# Fitting a helical minibinder to TnpV

The surface of the TnpV protein from Eubacteriales that this binder covers is made of short helical stretches and the loops between them. It mixes hydrophobic side chains with exposed backbone and a few charges. An 89-residue minibinder lays its first two helices across it.

Target sequence: MTDQKLIAGIFNDFLGLYTGKIQTGIRPLIEKYKNHPMLMGLLSNLDEAAKIQAPKAMKEIYSFYKEYRGRDLEDADWKELTEKARQISAGWEENEWVRRIVLEMISLLDPDDAERRRIALEVEKEMEAAEQKMNAA

Starting binder: SELEIYKRFLKSAVRAFKITFKKLRNGEFDDDEEEEEAENFMGFLFRLIIDLIKQDEEFKEVFEEALGESDSEFERLFRERIRRFLRSR

Predicted structure:
Amino acid sequence: MTDQKLIAGIFNDFLGLYTGKIQTGIRPLIEKYKNHPMLMGLLSNLDEAAKIQAPKAMKEIYSFYKEYRGRDLEDADWKELTEKARQISAGWEENEWVRRIVLEMISLLDPDDAERRRIALEVEKEMEAAEQKMNAA
Amino acid sequence: SELEIYKRFLKSAVRAFKITFKKLRNGEFDDDEEEEEAENFMGFLFRLIIDLIKQDEEFKEVFEEALGESDSEFERLFRERIRRFLRSR
Repeated sequence: MTDQKLIAGIFNDFLGLYTGKIQTGIRPLIEKYKNHPMLMGLLSNLDEAAKIQAPKAMKEIYSFYKEYRGRDLEDADWKELTEKARQISAGWEENEWVRRIVLEMISLLDPDDAERRRIALEVEKEMEAAEQKMNAA
Repeated sequence: SELEIYKRFLKSAVRAFKITFKKLRNGEFDDDEEEEEAENFMGFLFRLIIDLIKQDEEFKEVFEEALGESDSEFERLFRERIRRFLRSR
């Protein structure tokens, strides 16, 4: 499954569950998408999603992804998309569910950023373990 | 760990249910479409919560902790919905 089809499927399936058009449990969804970071993000802050019109936010965020996917993004494009991402976040009053999903879209648009984020998370885990070791002494 | 991630899903779902339930009780919607979406979202949250708490005693403990943060009226109504759902299956 291509990355584009995968993201579209995750959004459609989540919206289907959200709106009641699909009435499956969560386990089949997680198995279908293999713990994809986008799905995990959608499920992580549901209390924040409850504070806003989440379907409208999802449609806006997906349109943002659609505009930039599959393009060779140059510096000017990255500047433009960063500002649009900032505008989306501001338009939803910095809602954490929206922010998480927008940041995940940005990571998907930049394969190098996704790899850098993965590496940074591994380093952060090592630093946290080292801190816990020092504090336990 | 994967278990701690699912526990976070469960906590957020219970809190989301509380928020959405209060909106529905208070009539905090601009139109009928928003109200219908909130009702459908509560249905989704209920199925998510049930799916998780059936799996493991630790999930039941997380559920009870999150539910105990609410007032007794919400807790009673939520437990009754769980009981009705289990009877209908």

At the start, the binder's first helix runs from the target's I30 and M40 past L43, L46 and D47 to A50. Its second helix covers the target's F14, L17 and Y18 and follows a loop to I26 and R27.

Every structure here is predicted, and every change in binding is a computational model's judgment of that structure, not a measurement. Each candidate adds mutations to the incumbent, the best binder so far, and is compared with it.

## The ends of the contact helices

With F9L+Q55K, predicted binding is about the same, and the starting binder stays. The binder's F9 rests on the target's M40, L43 and S44, while leucine keeps L43 and reaches L46, suggesting that another hydrophobic side chain can serve here. Binder K55 gives up a hydrogen bond to the target's R27 and puts like charges together, with no evident net cost.

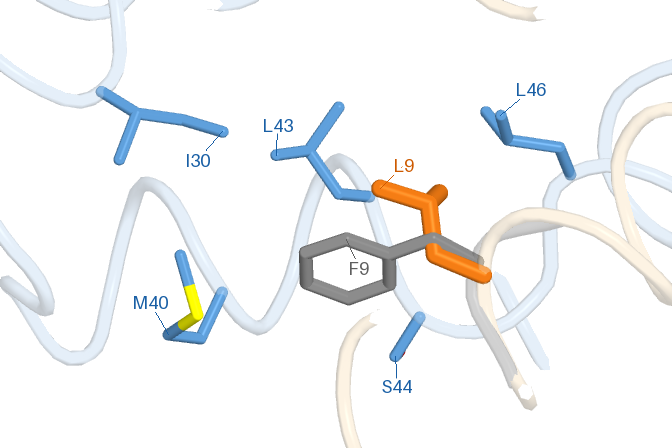
F9L beside the target's M40, L43, S44 and L46, with the old side chain in gray, the new one in orange and target residues in blue. The close-ups each come from a single predicted structure, whose polar contacts are dashed; some don't hold up in repeat predictions, and the text doesn't count them.

E34Q+E37L comes out ahead in the prediction and becomes the incumbent. The binder's E37 only grazes the target, whereas leucine settles against target Y18 and T19. Binder position 34 loses its hydrogen bond to the target's Q53. Covering an aromatic ring with leucine instead of a charge is a plausible benefit, though the two mutations cannot be separated.

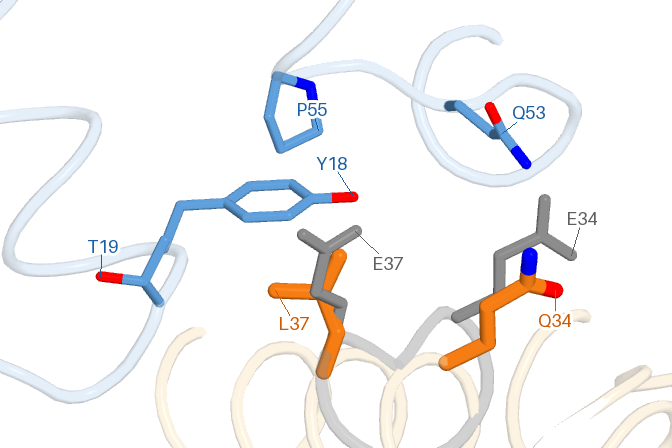
E37L and E34Q with the target's Y18, T19, Q53 and P55.

A13P+Q55E ranks far worse. Binder E55 forms a salt bridge with the target's R27, but the binder's Y6 and F9 lose their contacts with target I30 and M40. Position 13 hardly meets the target either way. Proline lacks the amide hydrogen that a helix needs, so it may distort the first helix.

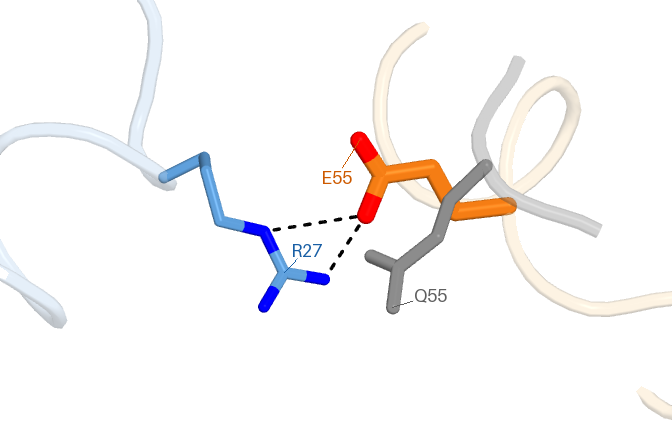
Q55E next to the target's R27.

R8E+D51E is predicted to improve binding, and both mutations are carried forward. Binder position 8 has no lasting target contact before or after. Like the aspartate, binder E51 hydrogen-bonds to the backbone of target I26 and R27, and it adds packing against I26. Backbone amides at the start of a helix are natural partners for a carboxylate, and the longer side chain may fit them more comfortably.

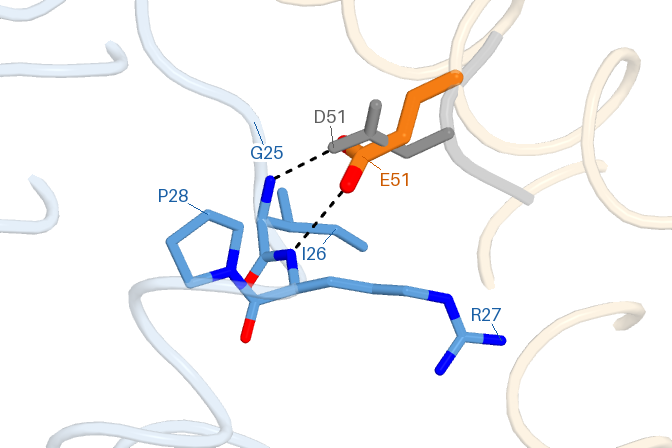
D51E with the target's G25, I26, R27 and P28.

## Around the target's L17 and L46

N40S+F44M+L48F leaves the prediction essentially level, so the incumbent stays. Binder S40 keeps the asparagine's hydrogen bond to the backbone of target T19. The binder's F44 spans target F14, L17, Y18 and I26, of which methionine retains only L17. Meanwhile, binder F48 extends from the target's I26 to G25 and L43, so lost and gained packing may offset each other.

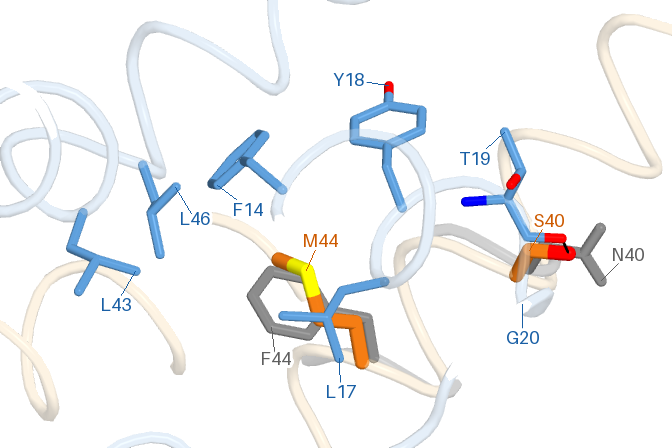
F44M and N40S among the target's F14, L17, Y18, T19 and L46.

Predicted binding is stronger with S12V+N40S+L77Y, which takes over as the incumbent. Binder V12 trades the serine's hydrogen bonds for packing along target N45, L46 and D47. Binder S40 now hydrogen-bonds to the backbone of target Y18 instead of T19, and the binder's F44 picks up L46. Binder position 77 has no steady contact in either form. Closer packing around L46 could explain the gain, but no single mutation can claim it.

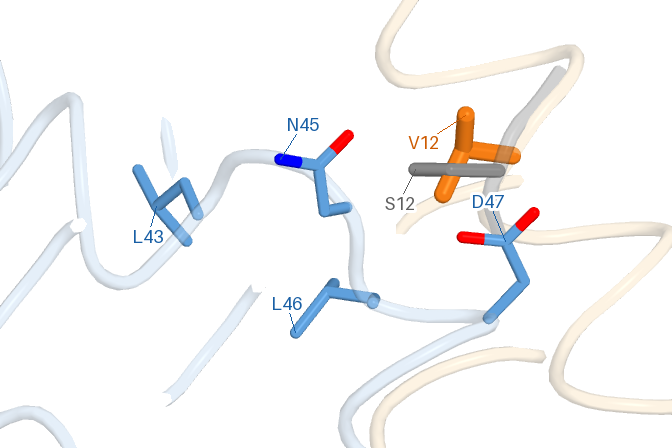
S12V against the target's L43, N45, L46 and D47.

F17A+D30E makes no real difference to the prediction and is not kept. Neither binder position holds a contact with the target, before or after, which fits the flat result.

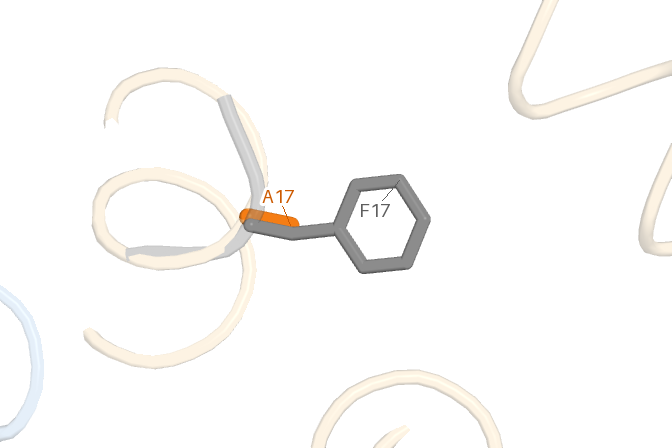
F17A, with no target residue near enough to be drawn.

## The hydrophobic patches and their borders

F9Q+R15K falls far behind in the prediction. Where the binder's F9 packs against target M40 and L43, glutamine just brushes L43. Binder K15 keeps the positive charge but loses the arginine's salt bridge to target D47, and the binder's Y6 comes away from R27 and I30. Since leucine was tolerated at position 9, polarity there is a likely problem, alongside the missing salt bridge.

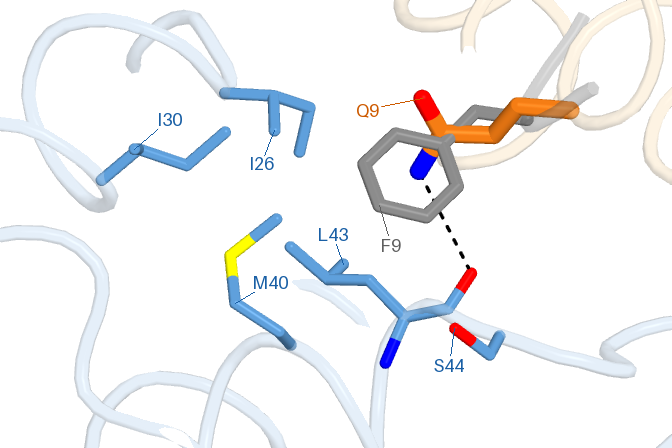
F9Q near the target's I30, M40, L43 and S44.

For F9R+E51F+F59R, predicted binding is much weaker. Binder R9 makes only glancing contact with the target's M40 and S44. Binder F51 lies against target I26, R27 and I30, but a phenyl ring cannot replace the glutamate's hydrogen bonds to their backbone at I26 and R27. Binder position 59 loses a marginal contact. The swaps at 9 and 51 both look mismatched, with charge on a greasy patch and grease on polar backbone.

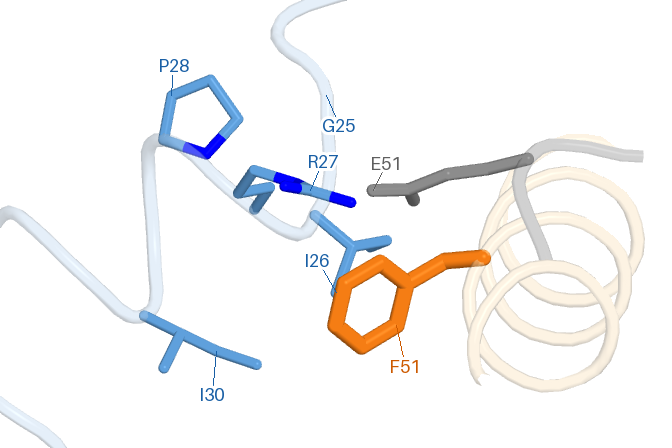
E51F beside the target's G25, I26, R27 and I30.

F44D+Q55E is predicted to impair binding severely. The incumbent's F44 touches target F14, L17, Y18, I26 and L46, while aspartate scarcely reaches L17 and Y18. The binder's F41 also loses its backbone hydrogen bond to Y18. A short, charged side chain probably leaves this hydrophobic pocket unfilled, and the salt bridge from binder E55 to target R27 again fails to rescue the candidate.

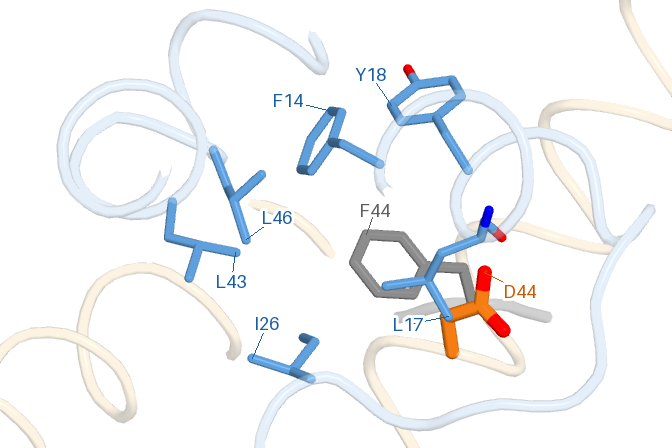
F44D amid the target's F14, L17, Y18, I26 and L46.

T20F+Q34S ranks worse. Binder F20 packs against the target's A50, which threonine only skims, and binder position 34 remains marginal beside target Q53. Elsewhere, the binder's V12 loses target N45 and L46, and its K23 loses a hydrogen bond to the backbone of K51. The bulky ring may gain its contact by nudging the first helix out of place.

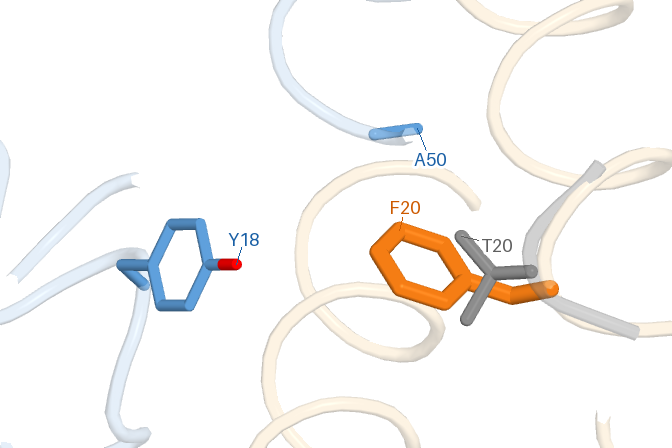
T20F near the target's Y18 and A50.

Y6D+A16L+F41V comes out far behind, and the model finds no reliable placement for the binder. In the incumbent, Y6 covers target I26, R27 and I30, A16 sits against L46 and D47, and F41 lies on Y18 and A50. Shrinking the two aromatics and enlarging the alanine could each do harm, but there are no trustworthy new contacts to tell which does.

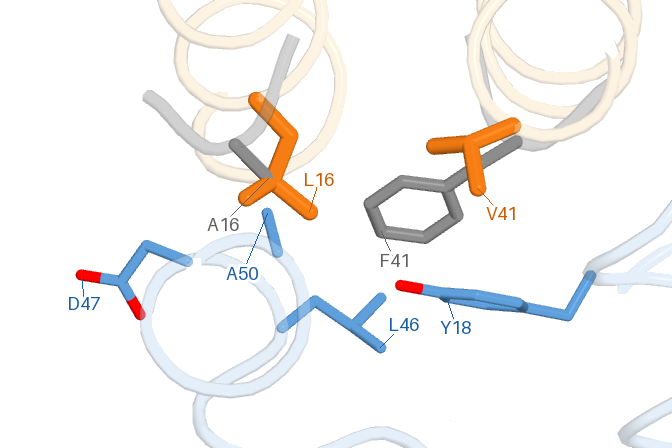
A16L and F41V with the target's Y18, L46, D47 and A50.

Predicted binding is far weaker with F41N+L45V as well. Binder N41 still touches the target's Y18, but the backbone hydrogen bond to it and the contact with A50 are gone. Binder V45 loses the leucine's slight contact with target L46. A large hydrophobic side chain at 41 may be needed to span Y18 and A50 and hold the two backbones together.

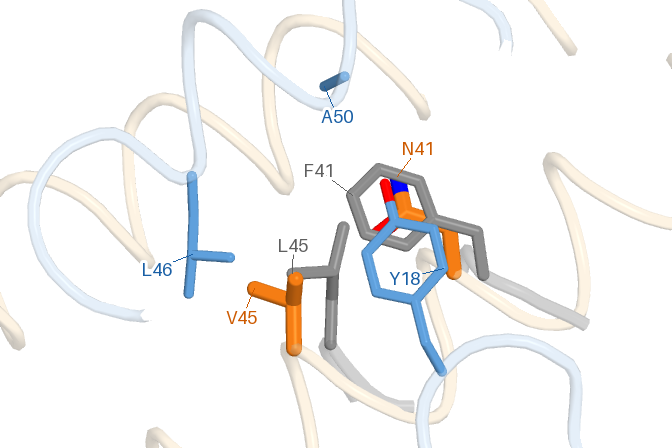
F41N and L45V with the target's Y18, L46 and A50.

F44Y+L48K+E51R ranks much worse, with no dependable predicted arrangement of the complex. The mutations add a hydroxyl at the binder's pocket-filling F44, put a charge where its L48 covers target I26, and reverse the charge facing the backbone of I26 and R27. Each is chemically questionable, but their effects cannot be told apart.

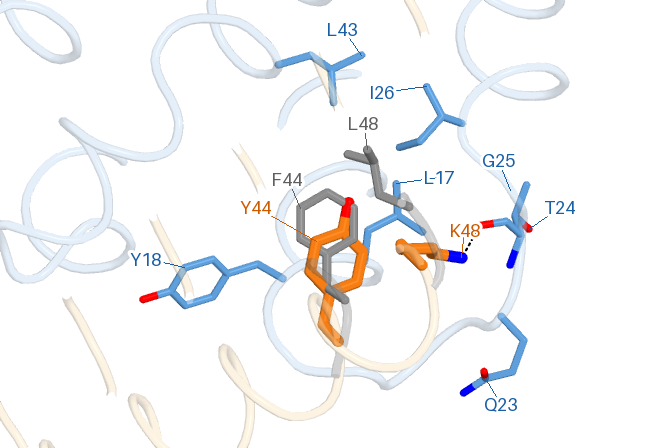
F44Y and L48K near the target's L17, Y18, Q23, I26 and L43.

A16S+S40G is predicted to impair binding greatly. Binder S16 gains hydrogen bonds to the backbone of target L46 and D47, though it no longer packs against D47. Binder G40 loses the serine's hydrogen bond to the Y18 backbone and its packing on T19. Glycine may loosen the second helix, which would fit the binder's F44 losing target F14 and its E51 losing the hydrogen bond to R27.

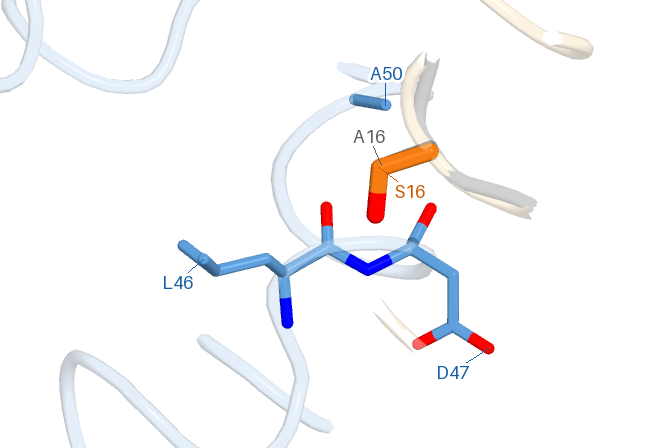
A16S beside the target's L46, D47 and A50.

## Along the flanks of the interface

V12K+F59M ranks about level with the incumbent, which stays. Binder K12 gives up the valine's packing on target N45 and L46, but hydrogen-bonds to N45 and still lies against D47. Binder M59 loses only a faint contact with target R27. Position 12 faces a partly polar loop, which may explain why either chemistry is accepted.

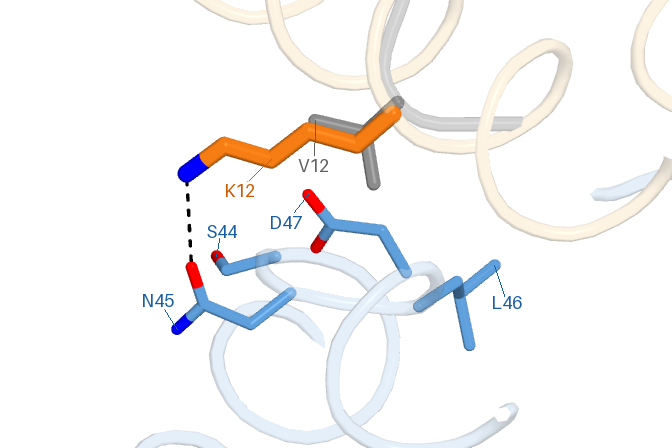
V12K along the target's S44, N45, L46 and D47.

With I5M+Q55K, the prediction hardly moves, and neither mutation is kept. Binder M5 packs against the target's M40, which isoleucine barely reaches, while position 55 remains at the fringe of target R27. The binder's E51 loses its packing on I26, and the added contact brings no net benefit.

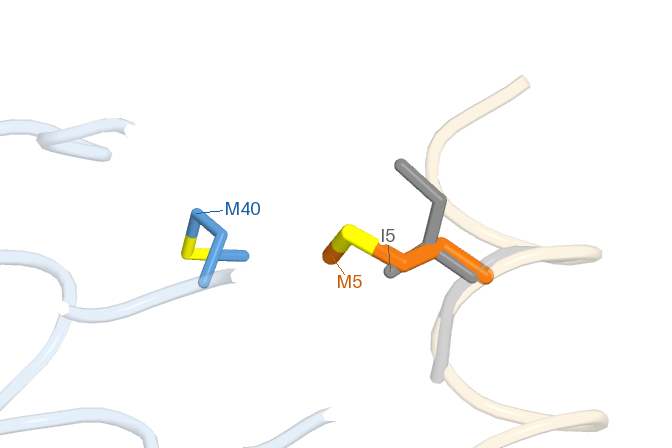
I5M next to the target's M40.

K23R+E51L comes out behind in the prediction. Binder R23 preserves the lysine's hydrogen bonds to the backbone of target A50 and K51 and adds packing on K51. Binder L51 only grazes the target's G25 and makes no hydrogen bonds to I26 or R27. That loss is the likelier cause, consistent with the other candidates lacking an acid at 51.

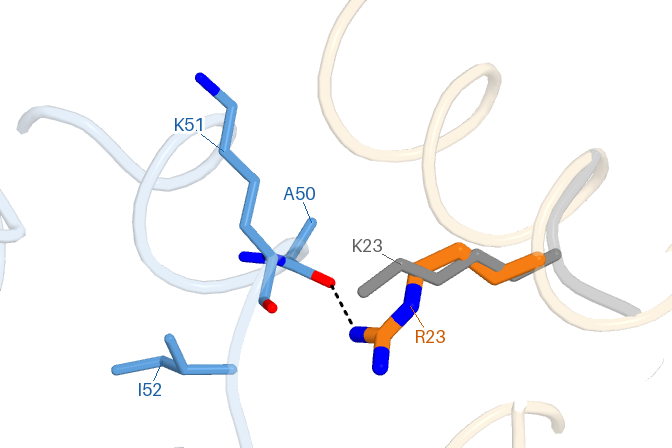
K23R with the target's A50, K51 and I52.

V12K+F44M leaves predicted binding roughly unchanged and does not displace the incumbent. Binder K12 again hydrogen-bonds to the target's N45. Binder M44 keeps target F14, L17 and Y18 while letting go of I26 and L46. A flexible hydrophobic side chain apparently fills enough of this pocket.

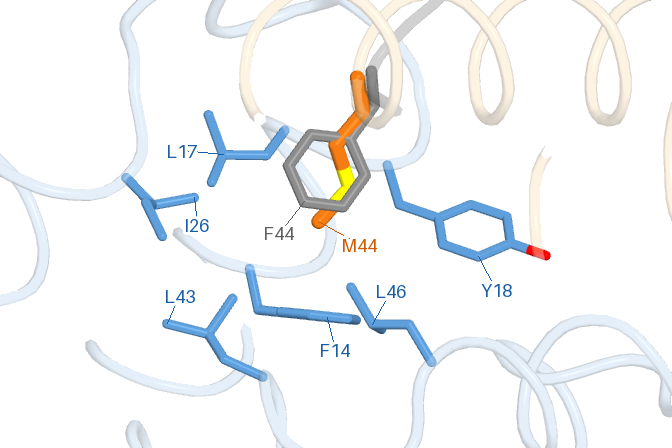
F44M among the target's F14, L17, Y18, I26 and L46.

## What the predictions favor on this surface

The best design overall carries R8E+S12V+E34Q+E37L+N40S+D51E+L77Y. It ranks far better than the starting binder, and its interface is predicted with confidence.

Final binder: SELEIYKEFLKVAVRAFKITFKKLRNGEFDDDEQEELAESFMGFLFRLIIELIKQDEEFKEVFEEALGESDSEFERYFRERIRRFLRSR

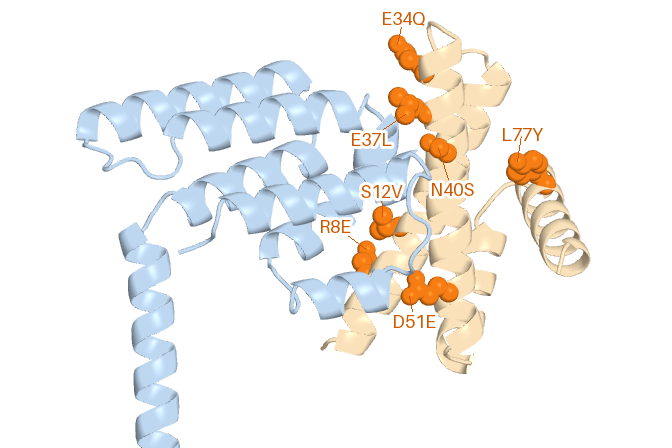
The whole final complex, with the target in pale blue, the binder in pale orange and side chains that differ from the start as orange spheres.

The predictions favor hydrophobic side chains on the target's greasy patches, although every candidate combines mutations, so each preference is an inference. Binder position 44 suits phenylalanine or methionine against target F14, L17 and Y18, and position 9 suits phenylalanine or leucine over L43. The binder's F41 spans target Y18 and A50, while its Y6 and L48 cover I26. Small A16 and neighboring I19 line the stretch from target L46 to A50.

Around these, the model favors polar groups matched to specific partners. Binder position 51 prefers an acid, with glutamate in the best design, facing the backbone of target I26 and R27. Serine or asparagine at binder 40 meets the backbone of Y18 or T19, the binder's R15 pairs with D47, and its K23 reaches the backbone of A50 and K51. Binder position 12 accepts valine or lysine.

The changes to avoid, by these predictions, are polar or charged replacements at binder positions 9, 41 and 44, loss of the acid at 51, and proline or glycine within the contact helices. Replacing A16 and adding bulk at 20 also look risky. An extra salt bridge to the target's R27 does not make up for disruption elsewhere in the interface.